The starting design was an 87-residue minibinder against a secreted protein from Enterobacteriaceae.

Target sequence, possibly a single domain: MGDFIKYLFIFSCLWSANSFAMTQTQWDGNFRVEELGEQLNDGSQVFLQYNLKIDSKNNRASLSMTTWHAGITCIGDYSLKINSGVLALYYNGDEENACPYPSPQFEISNKGKAYYIKGKMFSYSQPGEWLPLKRITLK

Starting binder: SFFVKVELLKEKYTDEEIVRVLEEAIKKNPGIKLLEIFVNKKIANKVMRLLLKALEKYGKEAEPVKSEIEGDFVLLRIIIAPRRKRQ

This is the structural model for those sequences.
């Protein structure tokens, strides 16, 4: 009788661990958000593409960027925290010289298949606005 | 040359050292179209800011700029064009 209770408890803990691993995978992958800025007088377009690779198992994400007629900022590695179902991204490094925006630089939310992002450096959205964040497949 | 490669592998340089490297690459290559910078991740954001200033000084602009993270380093690819006049 006592040995069955031990095995049931151990088995239940293993199931709970698997549930946490499946929940963690909701954040993992490659994600993209884009900002469309002003159109310049010669017809060229200000455009920023933010590419986030998220590895929640290792408590890491990375940002890379592709931009037209705009700079690159805050590229590199981030640490992750989950607060009330929101994933917060904290830049790793000297924020005064490399990333002049307050932490967390990004916040990500998920509802069903849809993801949303706020970014401290977003220039063409309203402050605090959630933008659509697209999960992408790299080839 | 049209294609120029630059390396900035140390974790720290003075701003003057970075600017000197970037301006020499642009100045020595007036026909430059593609600049690749392999740079320490800790300084990549600063290097990019200083590059944009250097390009403007020599009548150039970046279009597009791409970054790829490779361990402790970042590969920056910058397609360079003559600066366009804008209103």
């Amino acid at each position: 009788m006592g040995d069955f209770i031990k095995y049931l408890f151990i088995f239940s803990c293993l199931w709970s661990a698997n549930s946490f691993a499946m929940t963690q995978t909701q954040w993992d992958g490659n994600f993209r958000v884009e900002e469309l800025g002003e159109q310049l007088n010669d017809g060229s377009q200000v455009f920023l593409q933010y590419n986030l690779k998220i590895d929640s198992k290792n408590n890491r994400a990375s940002l890379s960027m592709t931009t037209w007629h705009a700079g690159i900022t805050c590229i590199g590695d981030y640490s992750l925290k989950i607060n009330s179902g929101v994933l917060a991204l904290y830049y790793n490094g000297d924020e005064e010289n490399a990333c002049p925006y307050p932490s967390p630089q990004f916040e990500i939310s998920n509802k069903g298949k849809a993801y949303y992002i706020k970014g401290k450096m977003f220039s063409y959205s309203q402050p605090g606005e959630w933008l659509p964040l697209k999960r992408i497949t790299l080839k | 040359s049209f294609f120029v490669k630059v390396e900035l592998l140390k974790e720290k340089y003075t701003d003057e050292e970075i600017v000197r490297v970037l301006e020499e690459a642009i100045k020595k290559n007036p026909g430059i179209k593609l600049l690749e910078i392999f740079v320490n991740k800790k300084i990549a954001n600063k290097v990019m800011r200083l590059l944009l200033k250097a390009l403007e000084k020599y009548g150039k602009e970046a279009e597009p700029v791409k970054s790829e993270i490779e361990g402790d380093f970042v590969l920056l690819r910058i397609i360079i064009a003559p600066r366009r006049k804008r209103q």

All structures and binding outcomes here were computed, and none was measured.

The binder's third strand lay alongside a target strand, with binder V65 and S67 making backbone hydrogen bonds to target T67 and M65. On either side, binder P64 and I69 rested against target W68 and G76. From the second helix, binder N45 hydrogen-bonded to target Y91 and the backbone of C74, I75 and A98, while binder R49 reached the backbone of target N97. Binder loop residues K41 and R84 formed salt bridges with target D77 and D42.

Each round made swaps in the baseline, the best binder up to that point.

## Round 1

The binder with N45→D + P64→N was predicted to bind far less avidly than the baseline. No reliable pose emerged. Aspartate lacks the amide with which binder N45 could donate hydrogen bonds to the target backbone, a plausible cost, but the proline against target W68 was replaced too.

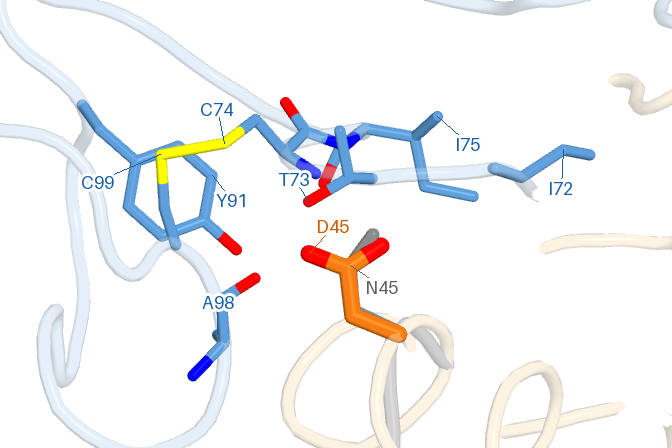
N45→D overlaid on the earlier pose near target C74, I75, Y91 and A98, with the old side chain gray, the new one orange and target residues blue. Here and below, any dashes link polar atoms that lie close in one sampled model; the text goes by what most predictions agree on, which may be fewer bonds.

## Round 2

R49→K was flagged for a predicted loss of affinity. The arginine had hydrogen-bonded to the backbone of target N97, whereas lysine found no stable partner. Since the charge was preserved, arginine's reach and guanidinium group probably mattered.

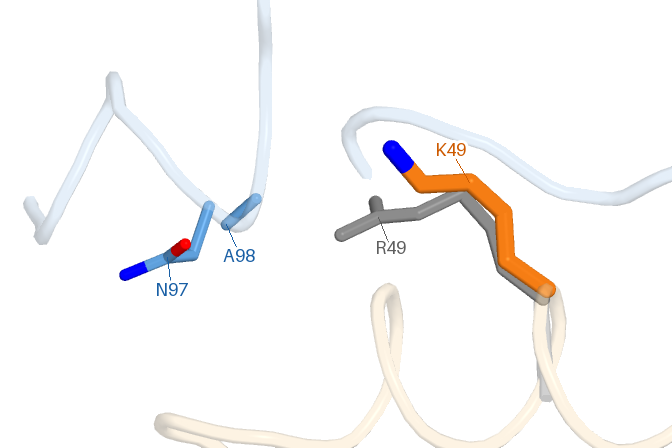
R49→K beside target N97 and A98.

## Round 3

The short version for E63→L was no expected change in binding. Glutamate had only grazed target W68 and H69 from the third strand, while leucine leaned on H69 and paired with its backbone. Losses elsewhere, including the bond from binder R49 to target N97, may have offset this. The starting design remained the baseline.

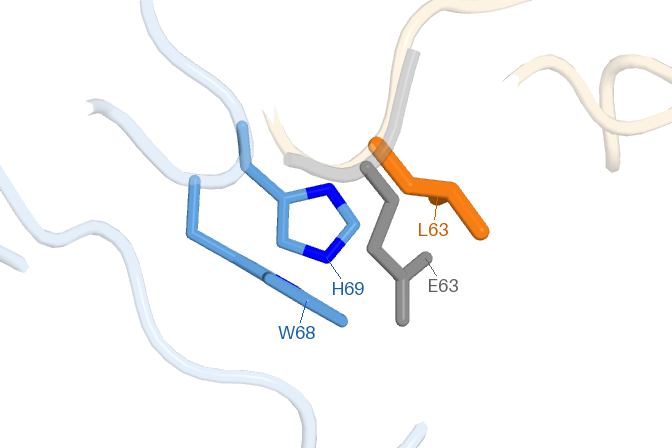
E63→L beside target W68 and H69.

## Round 4

In brief, the prediction for V65→Y + V74→P was far worse. The variant could not be placed with confidence. Tyrosine may have crowded target I72, where binder V65 had rested. Binder V74 had hardly reached target I75, but proline there could have disrupted the binder's fourth strand.

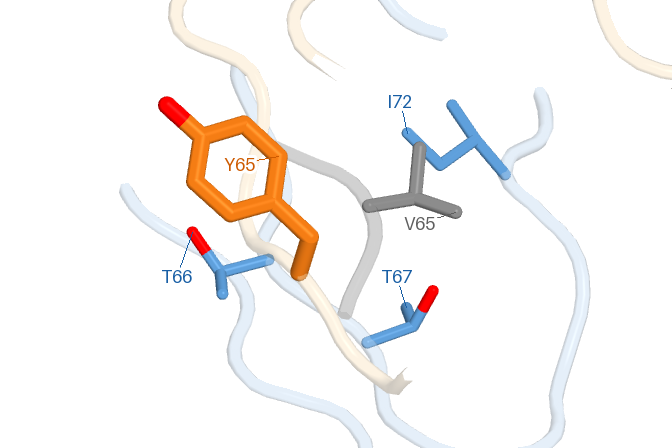
V65→Y overlaid on the earlier pose near target T66, T67 and I72.

## Round 5

For P64→I + S67→E, the computed verdict was a severely impaired binder. Again there was no dependable pose. Binder S67 had bonded to the backbone of target M65, and glutamate might have forced a charge near hydrophobic target I72 and I75. The swap beside target W68 could also have contributed.

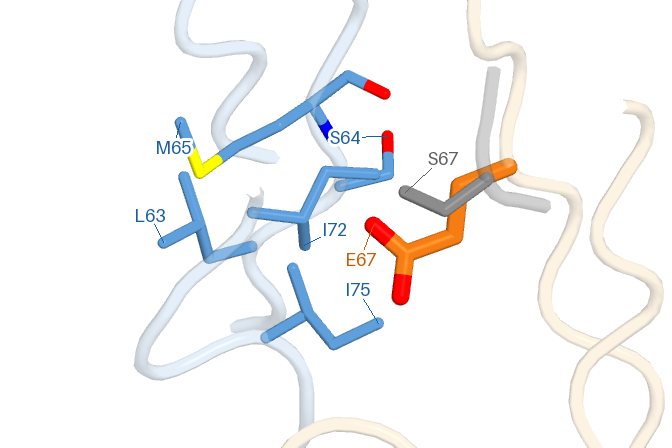
S67→E overlaid on the earlier pose near target M65, I72 and I75.

## Round 6

The binder with F2→S + L52→G was expected to bind more avidly than the baseline, and replaced it. Binder position 2, in a loop, had no lasting target contact before or after. In the second helix, glycine removed a marginal contact with target G71. These contacts did not explain the gain.

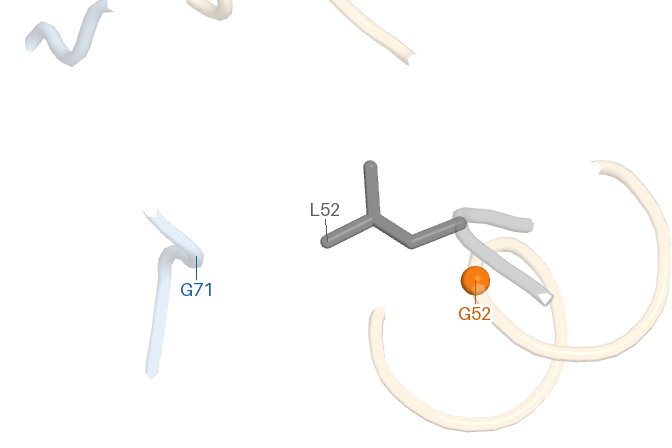
L52→G near target G71.

## Round 7

K46→T + R86→L drew a flag for a large predicted affinity loss. In the new baseline, binder K46 on the second helix formed a salt bridge with target E96, and binder loop residue R86 bonded to the backbone of target H69. Neither replacement engaged the target, so either loss could have been responsible.

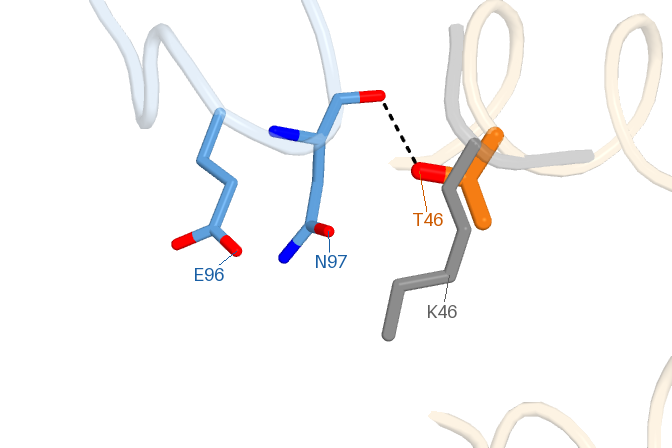
K46→T beside target E96 and N97.

## Round 8

In short, N45→M + Q87→S gave much weaker modelled binding. Methionine lay against target I72, T73, I75 and A98 but gave up asparagine's hydrogen bonds to target C74, I75 and Y91. Nonpolar packing may have been a poor substitute, although the binder's last residue also lost its bond to target N41.

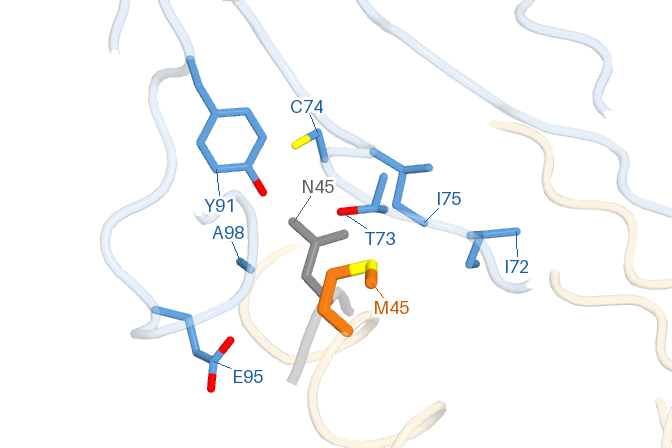
N45→M among target I72, C74, I75, Y91 and A98.

## Round 9

In a word, the prediction for S67→A + R84→K was better. Alanine kept the backbone pairing with target M65 and exchanged serine's side-chain hydrogen bond for packing against target I72 and I75, a patch that plausibly suits a methyl group. Lysine lost arginine's contacts with target D42, S44 and H69. Neither swap was tested alone, and both were carried forward.

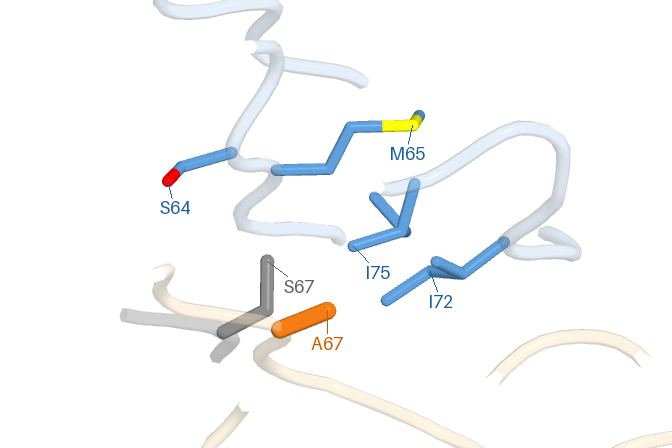
S67→A beside target M65, I72 and I75.

## Round 10

The verdict on E63→D + I69→F was greatly impaired predicted binding. Aspartate retained the hydrogen bonds to target H69. Binder I69 had made a backbone hydrogen bond to target S64, whereas phenylalanine spread across target S62, L63, S64, I75 and G76 without it. The ring may have been too bulky, since binder K41 and K46 also lost packing against their acidic partners.

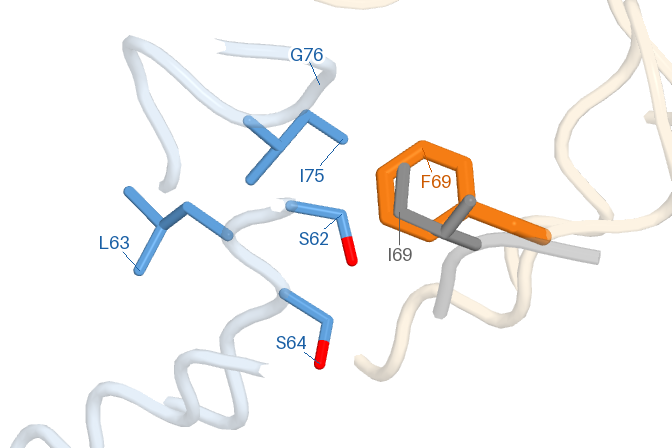
I69→F against target S62, L63, S64, I75 and G76.

## Round 11

With K41→D + K46→R, the binder was modelled as binding far less avidly than the baseline. Arginine preserved the salt bridge to target E96, but aspartate lost the one to target D77. Placing an acid near another acid was a likely penalty, though the swaps were not separated.

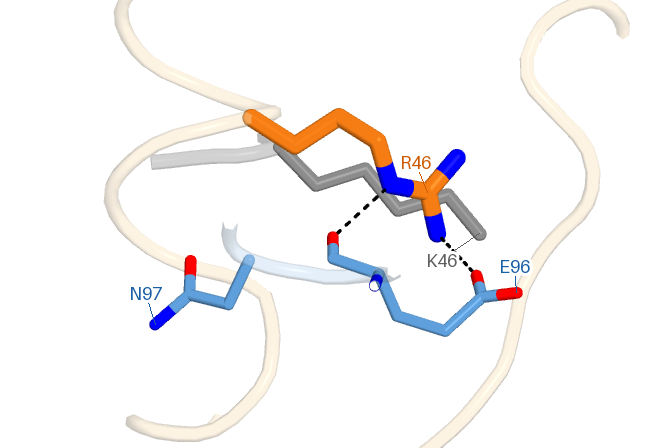
K46→R beside target E96 and N97.

## Round 12

K12→R + V65→F was flagged for a steep drop in computed affinity. Arginine gave a previously unengaged binder loop position a salt bridge with target E96, while binder R49 lost its bond to that residue. Phenylalanine kept the pairing with target T67 but contacted target I72, where the baseline's valine had touched target W68. These shifts did not clearly account for so large a drop.

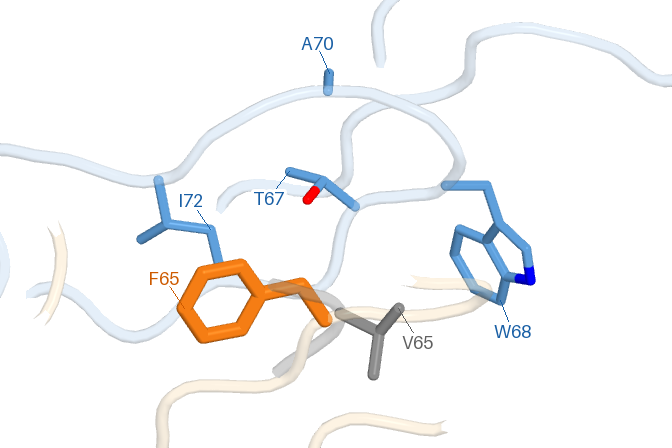
V65→F near target T67, W68 and I72.

## Round 13

The short version for K46→D + I69→Q was much poorer expected binding. No trustworthy pose was obtained. Aspartate would replace the attraction to target E96 with repulsion, and glutamine would put a polar group near target I75. Either could have unsettled the interface.

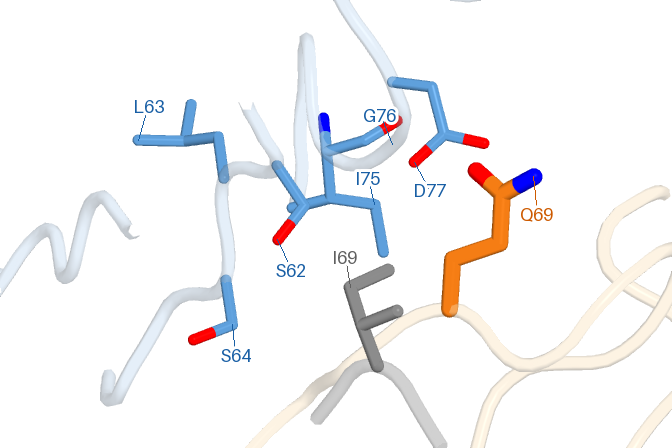
I69→Q near target S64, I75 and G76.

## Round 14

Summed up in a word, predicted binding with P64→S was better. Proline had contacted target I72 and made a backbone bond to target T67, whereas serine lay against target W68. The binder's second helix lost several backbone bonds to target N97, but its K46 and R49 now engaged target E95. Removing the rigid proline may have let the strand and helix settle more favorably. This variant became the baseline.

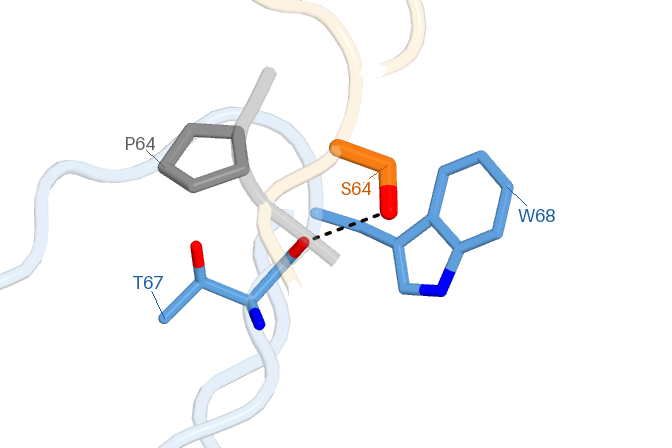
P64→S near target T67 and W68, with the old binder overlaid on the new pose.

## Round 15

For K41→S + S64→D, the modelled verdict was a heavily impaired binder. Serine lost the lysine's contacts with target G76 and D77, including the salt bridge. Aspartate still touched target W68, but binder K46 and R49 let go of target E95. As in round 11, the result was consistent with a need for positive charge at binder position 41, without isolating it.

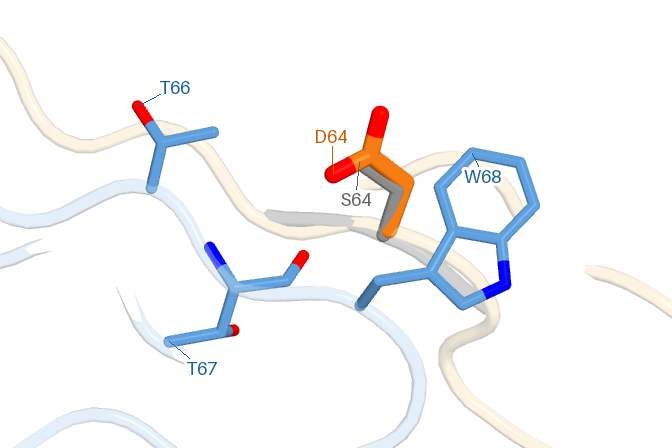
S64→D beside target T66, T67 and W68.

## Round 16

The binder with E63→D was expected to bind about as avidly as the baseline, which was retained. Aspartate kept the packing and backbone pairing with target H69, suggesting that side-chain length mattered little. This pointed to I69→F as the likelier cause in round 10, although the baseline had since changed.

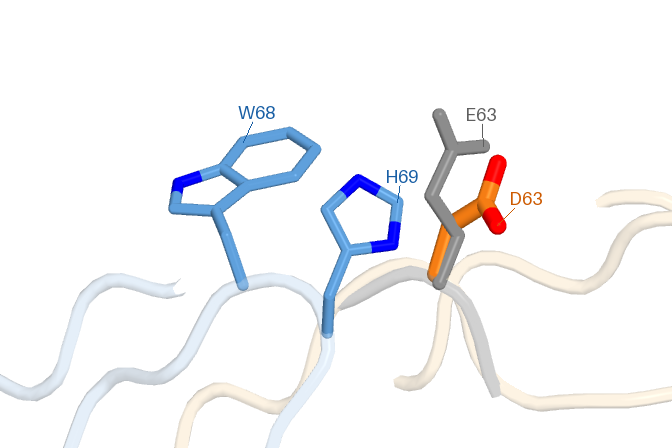
E63→D beside target W68 and H69.

## The final design and the target's preferences

The best design came from round 14 and carried F2→S + L52→G + P64→S + S67→A + R84→K. It was predicted to bind far better than the start, with a confidently modelled interface.

Final binder: SSFVKVELLKEKYTDEEIVRVLEEAIKKNPGIKLLEIFVNKKIANKVMRLLGKALEKYGKEAESVKAEIEGDFVLLRIIIAPRKKRQ

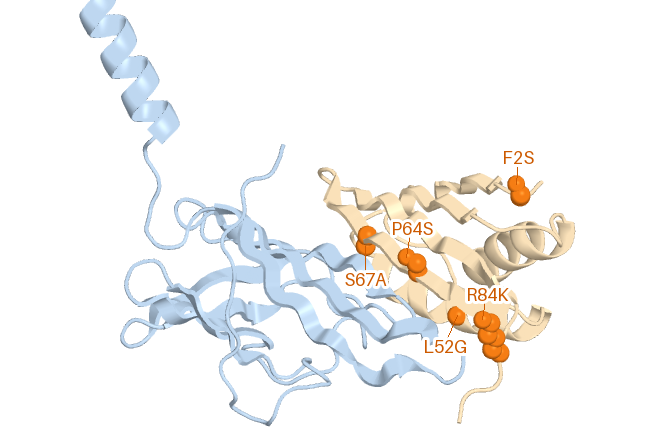
The final complex, with the target pale blue, the binder pale orange and side chains that differ from the start as orange spheres.

The predictions favored a binder strand whose positions 63, 65 and 67 paired with the backbone of target H69, T67 and M65. Modest side chains suited it: serine at 64 against target W68, valine at 65 against target I72, alanine at 67 and isoleucine at 69 by target G76. Position 63 tolerated glutamate, aspartate or leucine.

Alongside the strand, they favored an amide at binder position 45 to bond with the target's C74–I75 backbone and Y91. Basic residues faced the target's acids, with binder K41 meeting D77, binder K46 and R49 meeting the E95–N97 loop, and binder K84 reaching D42.

The changes to avoid, by these predictions, were lysine at binder position 49, loss of positive charge at 41 or 46, replacement of N45, aromatic rings at 65 or 69, and glutamate at 67. Only the first was tested alone, so the others remain inferences from paired swaps.